An arginine in a loop of the target, an excisionase family DNA binding protein from Pseudonocardiaceae, stood out in a site built mostly from helices. The binder was a nanobody, and each trial made one or more replacements in the reference, meaning the best design up to that point. All structures and binding effects described here were computed, and none was measured.

Target sequence: MSLEVLNNSIRDDRVEPEDEPCRTDLPRPIVLTVKEACQVLRISRWTLYDLIRARAIETITIGRSRRIPVSSVSKYIERRLAEDLQ

Starting nanobody: EVQLVESGGGLVQPGGSLRLSCAASGRTSSIDIMAWFRQAPGQEREFVAGIVWEGGIPLYADSVRGRFTNSRDNSKNTLYLQMNSLRAEDTAVYYCAALQFLSGARKGLEFDYTYWGQGTLVTVSS

This is the structural model for those sequences.
């Protein structure tokens, strides 16, 4: 139980033998579902679809499912932050 | 209430680097974005960089993209801004802000700018 990680030590994921420094870490999602995007932005589905229809947030389709790239979310927020205080 | 404390400002030559820190304390569970804004004399306060707290999504103004890198310490509610390749036009007071999204906004995303730090001065001068 050697522990560079230890210093405070009590962590919940110590049971899993492959948690630490795995270079093959599962890729983090770079796209969001509609539900996830609404949760991140704290808006309704109605508002999200209005933004998509207005091309304020770009989306992609995977199969028959709409997905929202994280980059589309960040670009939208960046634009709003640049505009809102102006 | 949320309290924000900035540090790391100072005097630096053009092309130099500085790292700003913003530590948040208090009732931080409702923060949606921690961000840096800046204000030069006679100018309006403008957005610089920030992080959406859920998911750690980085945000950058176009004027600093590629030169500034933000990051956060998940366990300490601390936002960092690494500023590289500094220019005279980066001279400003830099403010940390904790923002909330206004829920249910009908005109798209809107922000509540309730919490601001006192600012830290960055001077880029030859």
């Amino acid at each position: 139980m050697s522990l560079e990680v230890l210093n405070n030590s009590i962590r919940d994921d110590r049971v899993e033998p492959e948690d630490e420094p795995c270079r093959t870490d599962l890729p983090r999602p770079i796209v969001l579902t509609v539900k996830e995007a609404c949760q991140v932005l704290r808006i309704s589905r109605w508002t999200l679809y209005d933004l998509i229809r207005a091309r304020a947030i770009e989306t992609i389709t995977i199969g028959r499912s709409r997905r929202i790239p994280v980059s589309s979310v960040s670009k939208y927020i960046e634009r709003r932050l640049a505009e809102d205080l102006q | 209430e949320v309290q924000l404390v900035e540090s790391g400002g100072g005097l630096v030559q053009p092309g130099g680097s500085l790292r700003l820190s913003c530590a948040a304390s208090g009732r931080t569970s409702s923060i949606d974005i921690m961000a840096w804004f800046r204000q030069a004399p006679g100018q309006e306060r403008e957005f610089v960089a920030g992080i959406v707290w859920e998911g750690g999504i980085p945000l950058y103004a176009d004027s600093v993209r590629g030169r500034f890198t933000n990051s956060r310490d998940n366990s300490k509610n601390t936002l960092y801004l690494q500023m590289n390749s500094l220019r005279a036009e980066d001279t400003a007071v830099y403010y940390c802000a904790a923002l909330q999204f206004l829920s249910g906004a009908r005109k798209g995303l809107e922000f509540d700018y309730t919490y601001w730090g006192q600012g830290t001065l960055v001077t880029v001068s030859s």

Residues are numbered sequentially along each chain, without an antibody numbering scheme. In the starting model that arginine, target R42, formed a salt bridge with D32 in the binder's CDR1 and lay against F101 in CDR3. Most other contacts involved the target's helical stretch from V70 to D84, and L85 just beyond it. The binder met this surface with I57 and L59 from CDR2, L109, F111 and Y113 from CDR3, and framework residues F37, F47, Y60 and R65.

Trial 1 made the replacement L59Y in CDR2, where the leucine had rested against target S74, I77 and E78. The variant was a far poorer predicted binder. It could not be placed on the target with confidence, so no new contacts could be read. A tyrosine may have been too bulky or too polar for this spot on the helix.

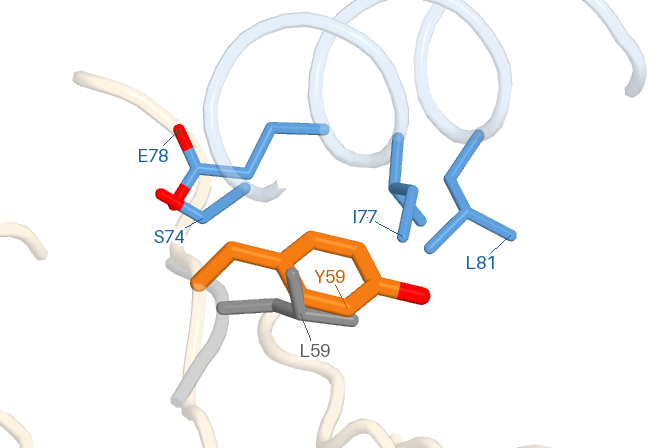
L59Y beside target S74, I77, E78 and L81, with the old side chain in gray, the new one in orange and target residues in blue. Throughout, dashed lines are the polar contacts of just the one model drawn; the discussion ignores those that don't recur across predictions.

Trial 2 introduced L109R in CDR3. The leucine had touched target L41 and Y76, while its backbone hydrogen-bonded to Y76 and R80. The calculation strongly disfavored the change and gave no reliable binding arrangement. A likely reason was that arginine brought a charge into a hydrophobic patch, close to the like charge of target R80.

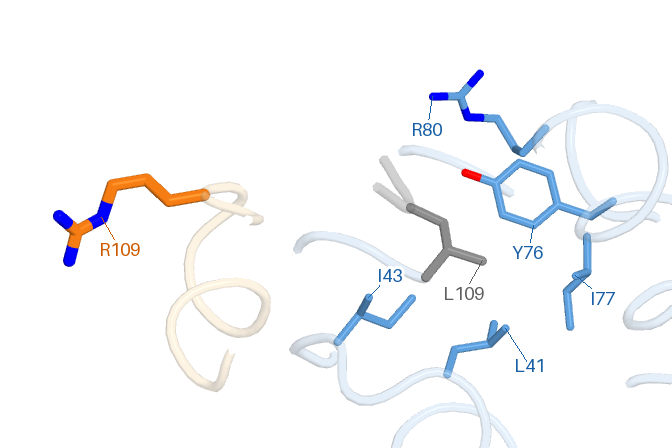
L109R with target L41, I43, Y76, I77 and R80.

Trial 3 tested L59F, again at the leucine facing target S74, I77 and E78. This replacement was expected to hurt greatly, and the binder's placement was again uncertain. Phenylalanine lacks tyrosine's hydroxyl, so the two results together pointed to the size and flat shape of the ring as the probable difficulty.

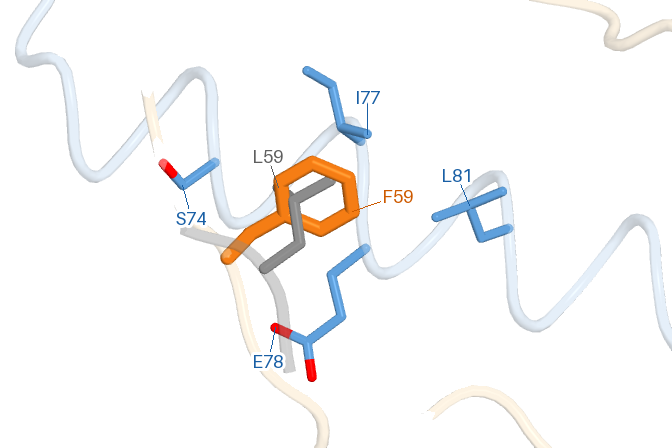
L59F with target S74, I77, E78 and L81.

Trial 4 made E54L, at a CDR2 glutamate that had no consistent contact with the target. The variant was a better predicted binder and became the reference, so E54L was carried forward. The new leucine lay against target Q39 and V40. It probably extended the interface by covering nonpolar surface, which a glutamate could do only at the cost of shedding water from its charge.

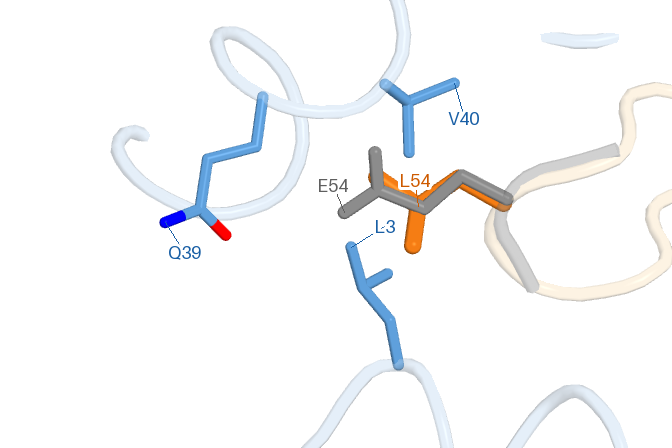
E54L with target L3, Q39 and V40.

Trial 5 combined D32E/G55K. Binder D32 had held the salt bridge to target R42, whereas G55 in CDR2 had no lasting partner. The pair was strongly disfavored by the calculation, and no dependable complex emerged. Glutamate kept the charge but may have reached too far for the salt bridge, or the lysine may have been unwelcome. The trial could not separate these possibilities.

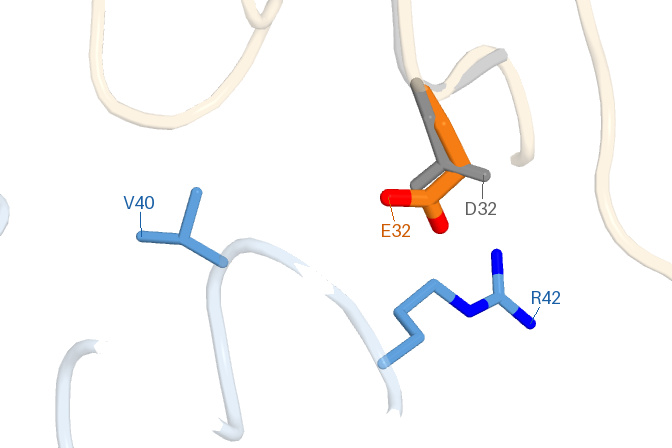
D32E with target V40 and R42.

In trial 6, G56L/L59Y changed a CDR2 glycine without regular target contact, together with the leucine on target S74, I77 and E78. The result was a much poorer predicted binder with no trustworthy placement. L59Y alone had done similar damage in the starting design and could have accounted for this, leaving the effect of G56L unknown.

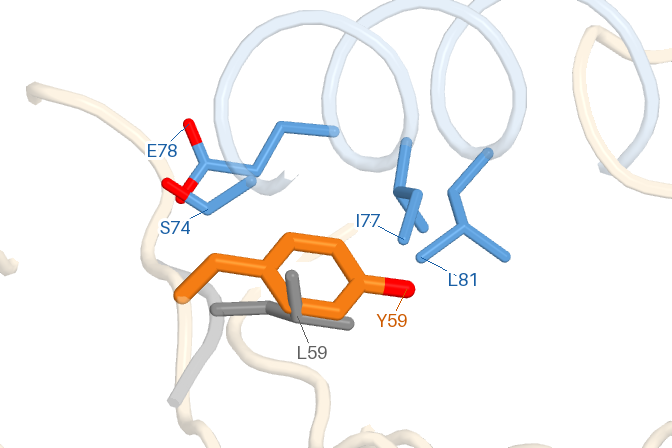
L59Y, one of the paired replacements, with target S74, I77, E78 and L81.

Trial 7 tested L109W. In the reference, this leucine touched target L41, Y76, I77 and R80, with backbone hydrogen bonds to Y76 and R80. The replacement was expected to hurt. Tryptophan contacted target L41, I43, Y76 and I77 and hydrogen-bonded to the L41 backbone, but its own backbone kept only the bond to R80. Elsewhere in CDR3, G104 and A105 lost their backbone hydrogen bonds to target R42 and T47, respectively, and L99 left target L85. The large ring seemed to fit only by disturbing the rest of the loop.

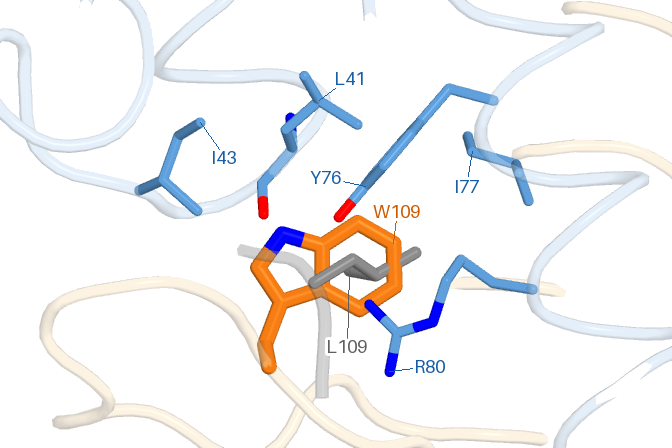
L109W with target L41, I43, Y76, I77 and R80.

Trial 8 added a methyl group through G55A, where the glycine had made no stable contact. Predicted binding was about the same, and the reference was kept. The alanine only grazed target L6. Binder I57 gained contact with target S74, while binder F47 lost target E78 and binder L54 lost target Q39, small changes that may have roughly cancelled.

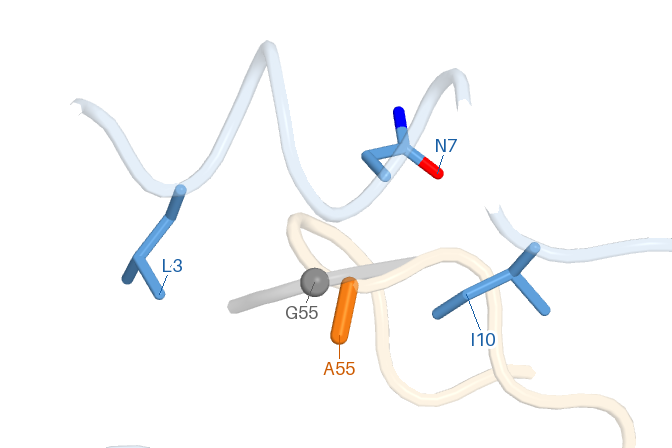
G55A with target L3, N7 and I10.

Trial 9 made G56S at the neighboring glycine, which also lacked a steady partner. The calculation was essentially indifferent, and the serine was not retained. It found no regular contact of its own, although binder L99 lost touch with target L85. A small polar side chain was apparently tolerated here without adding anything.

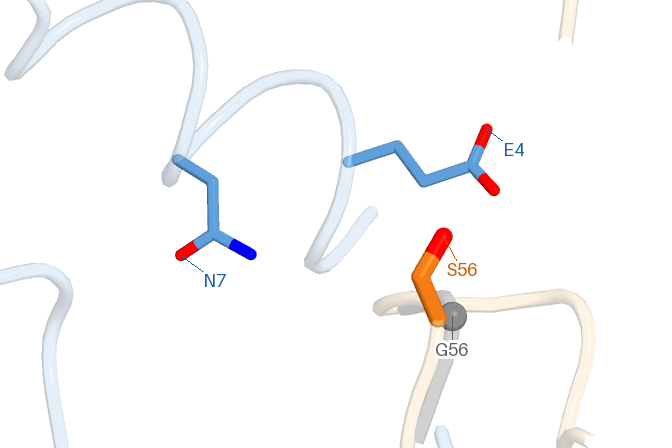
G56S with target E4 and N7.

Trial 10 introduced T114Y in CDR3, where the threonine had only brushed target L85. The change was expected neither to help nor to hurt, so the reference stood. The tyrosine made no consistent contact, but the binder shifted on the target. Its Y113 regained the contacts with target D84 and L85 seen in the starting model, while L99, G104 and A105 lost theirs with target L85, R42 and T47. One set of CDR3 interactions appeared to have been traded for another.

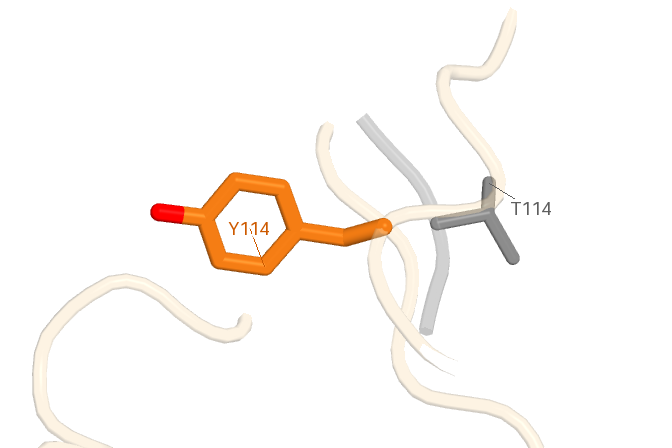
T114Y, with no target residue near enough to be drawn.

Trial 11 made F101Y, adding a hydroxyl to the ring that lay on target L41 and R42. The variant was a far poorer predicted binder. The nanobody moved, and the tyrosine held no steady contact. The backbone hydrogen bonds from binder G104 and A105 to target R42 and T47 disappeared, as did the contact of binder F111 with target D84. The site plausibly had neither room nor a hydrogen-bonding partner for the hydroxyl.

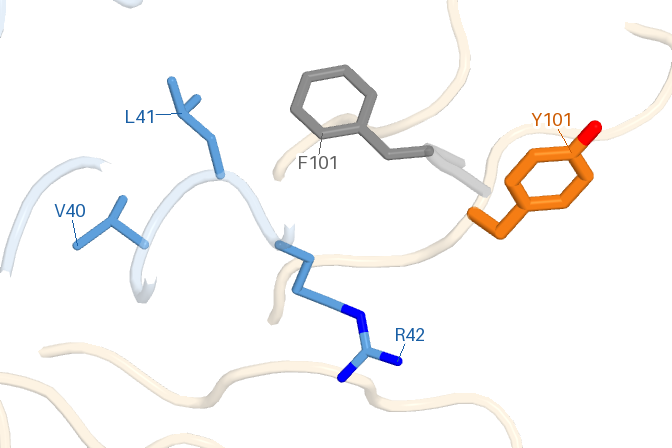
F101Y with target V40, L41 and R42.

Trial 12 paired D32A/G108L. The aspartate had been salt-bridged to target R42, and the CDR3 glycine had lightly touched target I43, T47, L51 and Y76. Together the replacements were expected to hurt badly, and the model gave no convincing complex. Alanine could not form the salt bridge, and leucine may have crowded a close approach to the target. Either might have been enough.

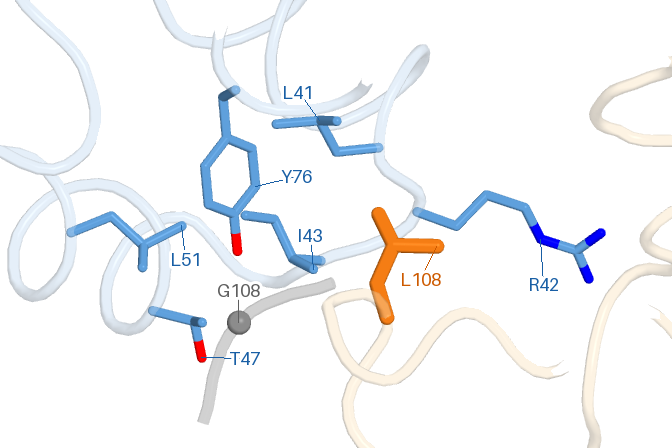
G108L with target L41, R42, I43, T47, L51 and Y76.

Trial 13 tested F111Q, at a CDR3 ring that spread across target R80, L81, D84 and L85. The calculation disfavored it. Glutamine kept only a faint contact with L85, and binder F47, L99 and F101 lost their respective contacts with target E78, L85 and L41. A flexible polar side chain probably could not replace the broad nonpolar face that had covered the end of the helix.

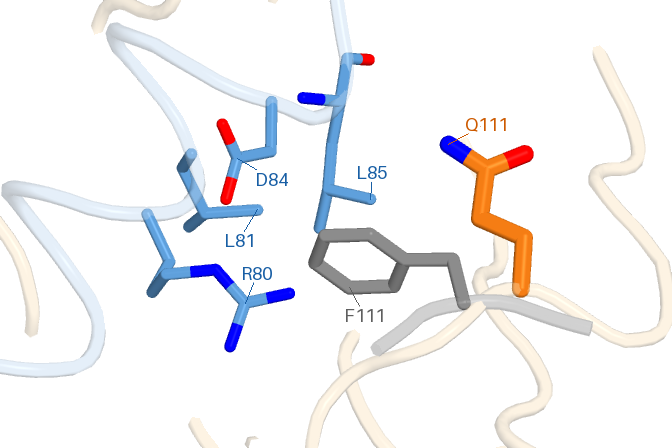
F111Q with target R80, L81, D84 and L85.

Trial 14 made G104N, where the glycine's backbone had hydrogen-bonded to the backbone of target R42. The variant was about as good a predicted binder as the reference and was not adopted. Asparagine preserved the same bond, which suggested that this interaction did not depend on having glycine there.

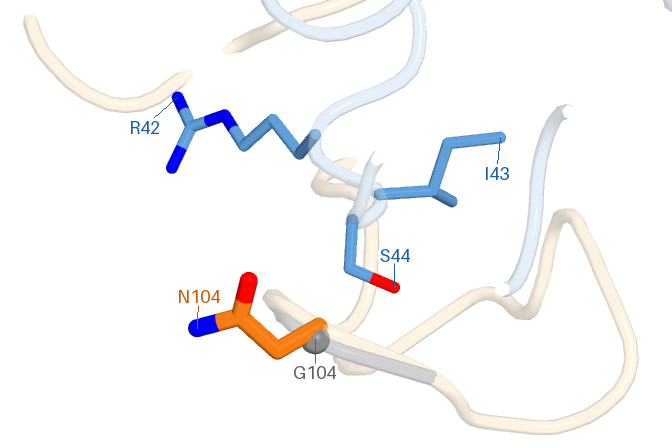
G104N with target R42, I43 and S44.

Trial 15 combined W53L/F101L. The CDR2 tryptophan had no persistent target contact, while the phenylalanine lay on target L41 and R42. The pair was favored by the calculation, and both replacements joined E54L in the new reference. Binder L53 likewise had no steady partner, and L101 touched the same target residues as before, so the contacts did not explain the gain. Leucine may have fitted more easily at position 101, or removing the tryptophan may have helped CDR2, but neither change was tested alone.

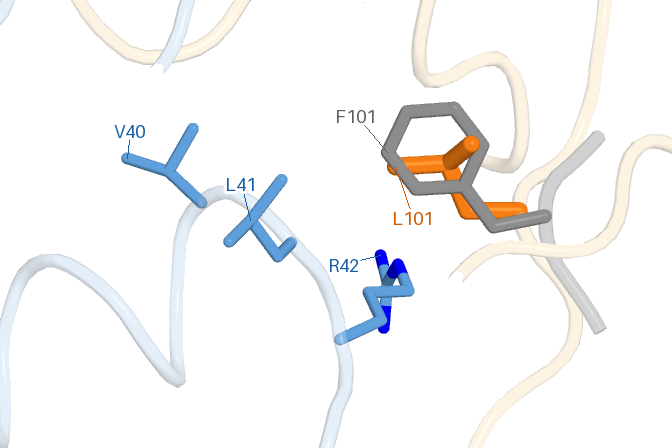
F101L with target V40, L41 and R42.

Trial 16 introduced D32Y/L109K. Binder D32 had paired with target R42, and L109 had rested on target L41, Y76 and I77, with backbone hydrogen bonds to Y76 and R80. The variant was a much poorer predicted binder and could not be positioned reliably. Losing the salt bridge and putting a charge in the hydrophobic patch were both plausible causes, the latter echoing L109R.

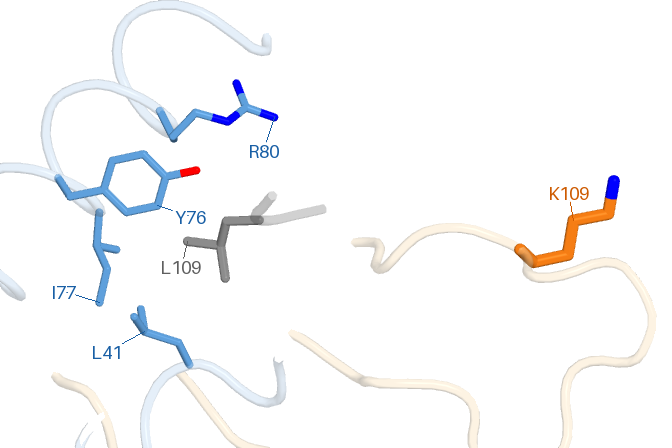
L109K with target L41, Y76, I77 and R80.

The best design overall was the reference set in trial 15, carrying W53L/E54L/F101L. It was a far better predicted binder than the starting nanobody, and its interface was modelled with confidence.

Final nanobody: EVQLVESGGGLVQPGGSLRLSCAASGRTSSIDIMAWFRQAPGQEREFVAGIVLLGGIPLYADSVRGRFTNSRDNSKNTLYLQMNSLRAEDTAVYYCAALQLLSGARKGLEFDYTYWGQGTLVTVSS

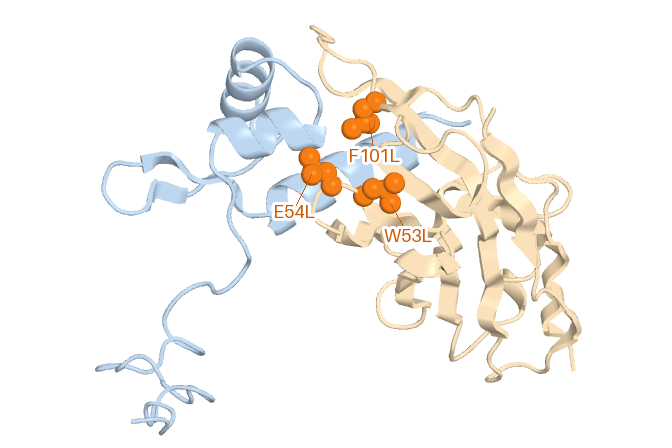
The whole final complex, with the target in pale blue, the binder in pale orange and the side chains that differ from the start as orange spheres.

Against this target, the predictions favored nonpolar side chains of moderate size, framed by polar contacts. Leucine suited binder position 54 against target Q39 and V40, position 59 against S74, I77 and E78, and position 109 against L41, Y76 and I77. Binder position 101 accepted leucine or phenylalanine beside target L41 and R42, and position 111 did better with phenylalanine than glutamine over R80, L81 and D84. Around these, the favored design kept salt bridges from binder D32 to target R42 and from binder R65 to target E78, a hydrogen bond from binder Y113 to target D84, and backbone hydrogen bonds from binder Y60, G104, A105 and L109. Keeping aspartate at 32 looked prudent, although it was only ever replaced alongside another residue.

The predictions argued against aromatic rings at binder position 59, positive charge or tryptophan at 109, tyrosine at 101 and glutamine at 111. G55A, G56S, G104N and T114Y made little difference. The one computed gain traceable to a single replacement came from adding a hydrophobic contact at a position that had previously had no steady partner.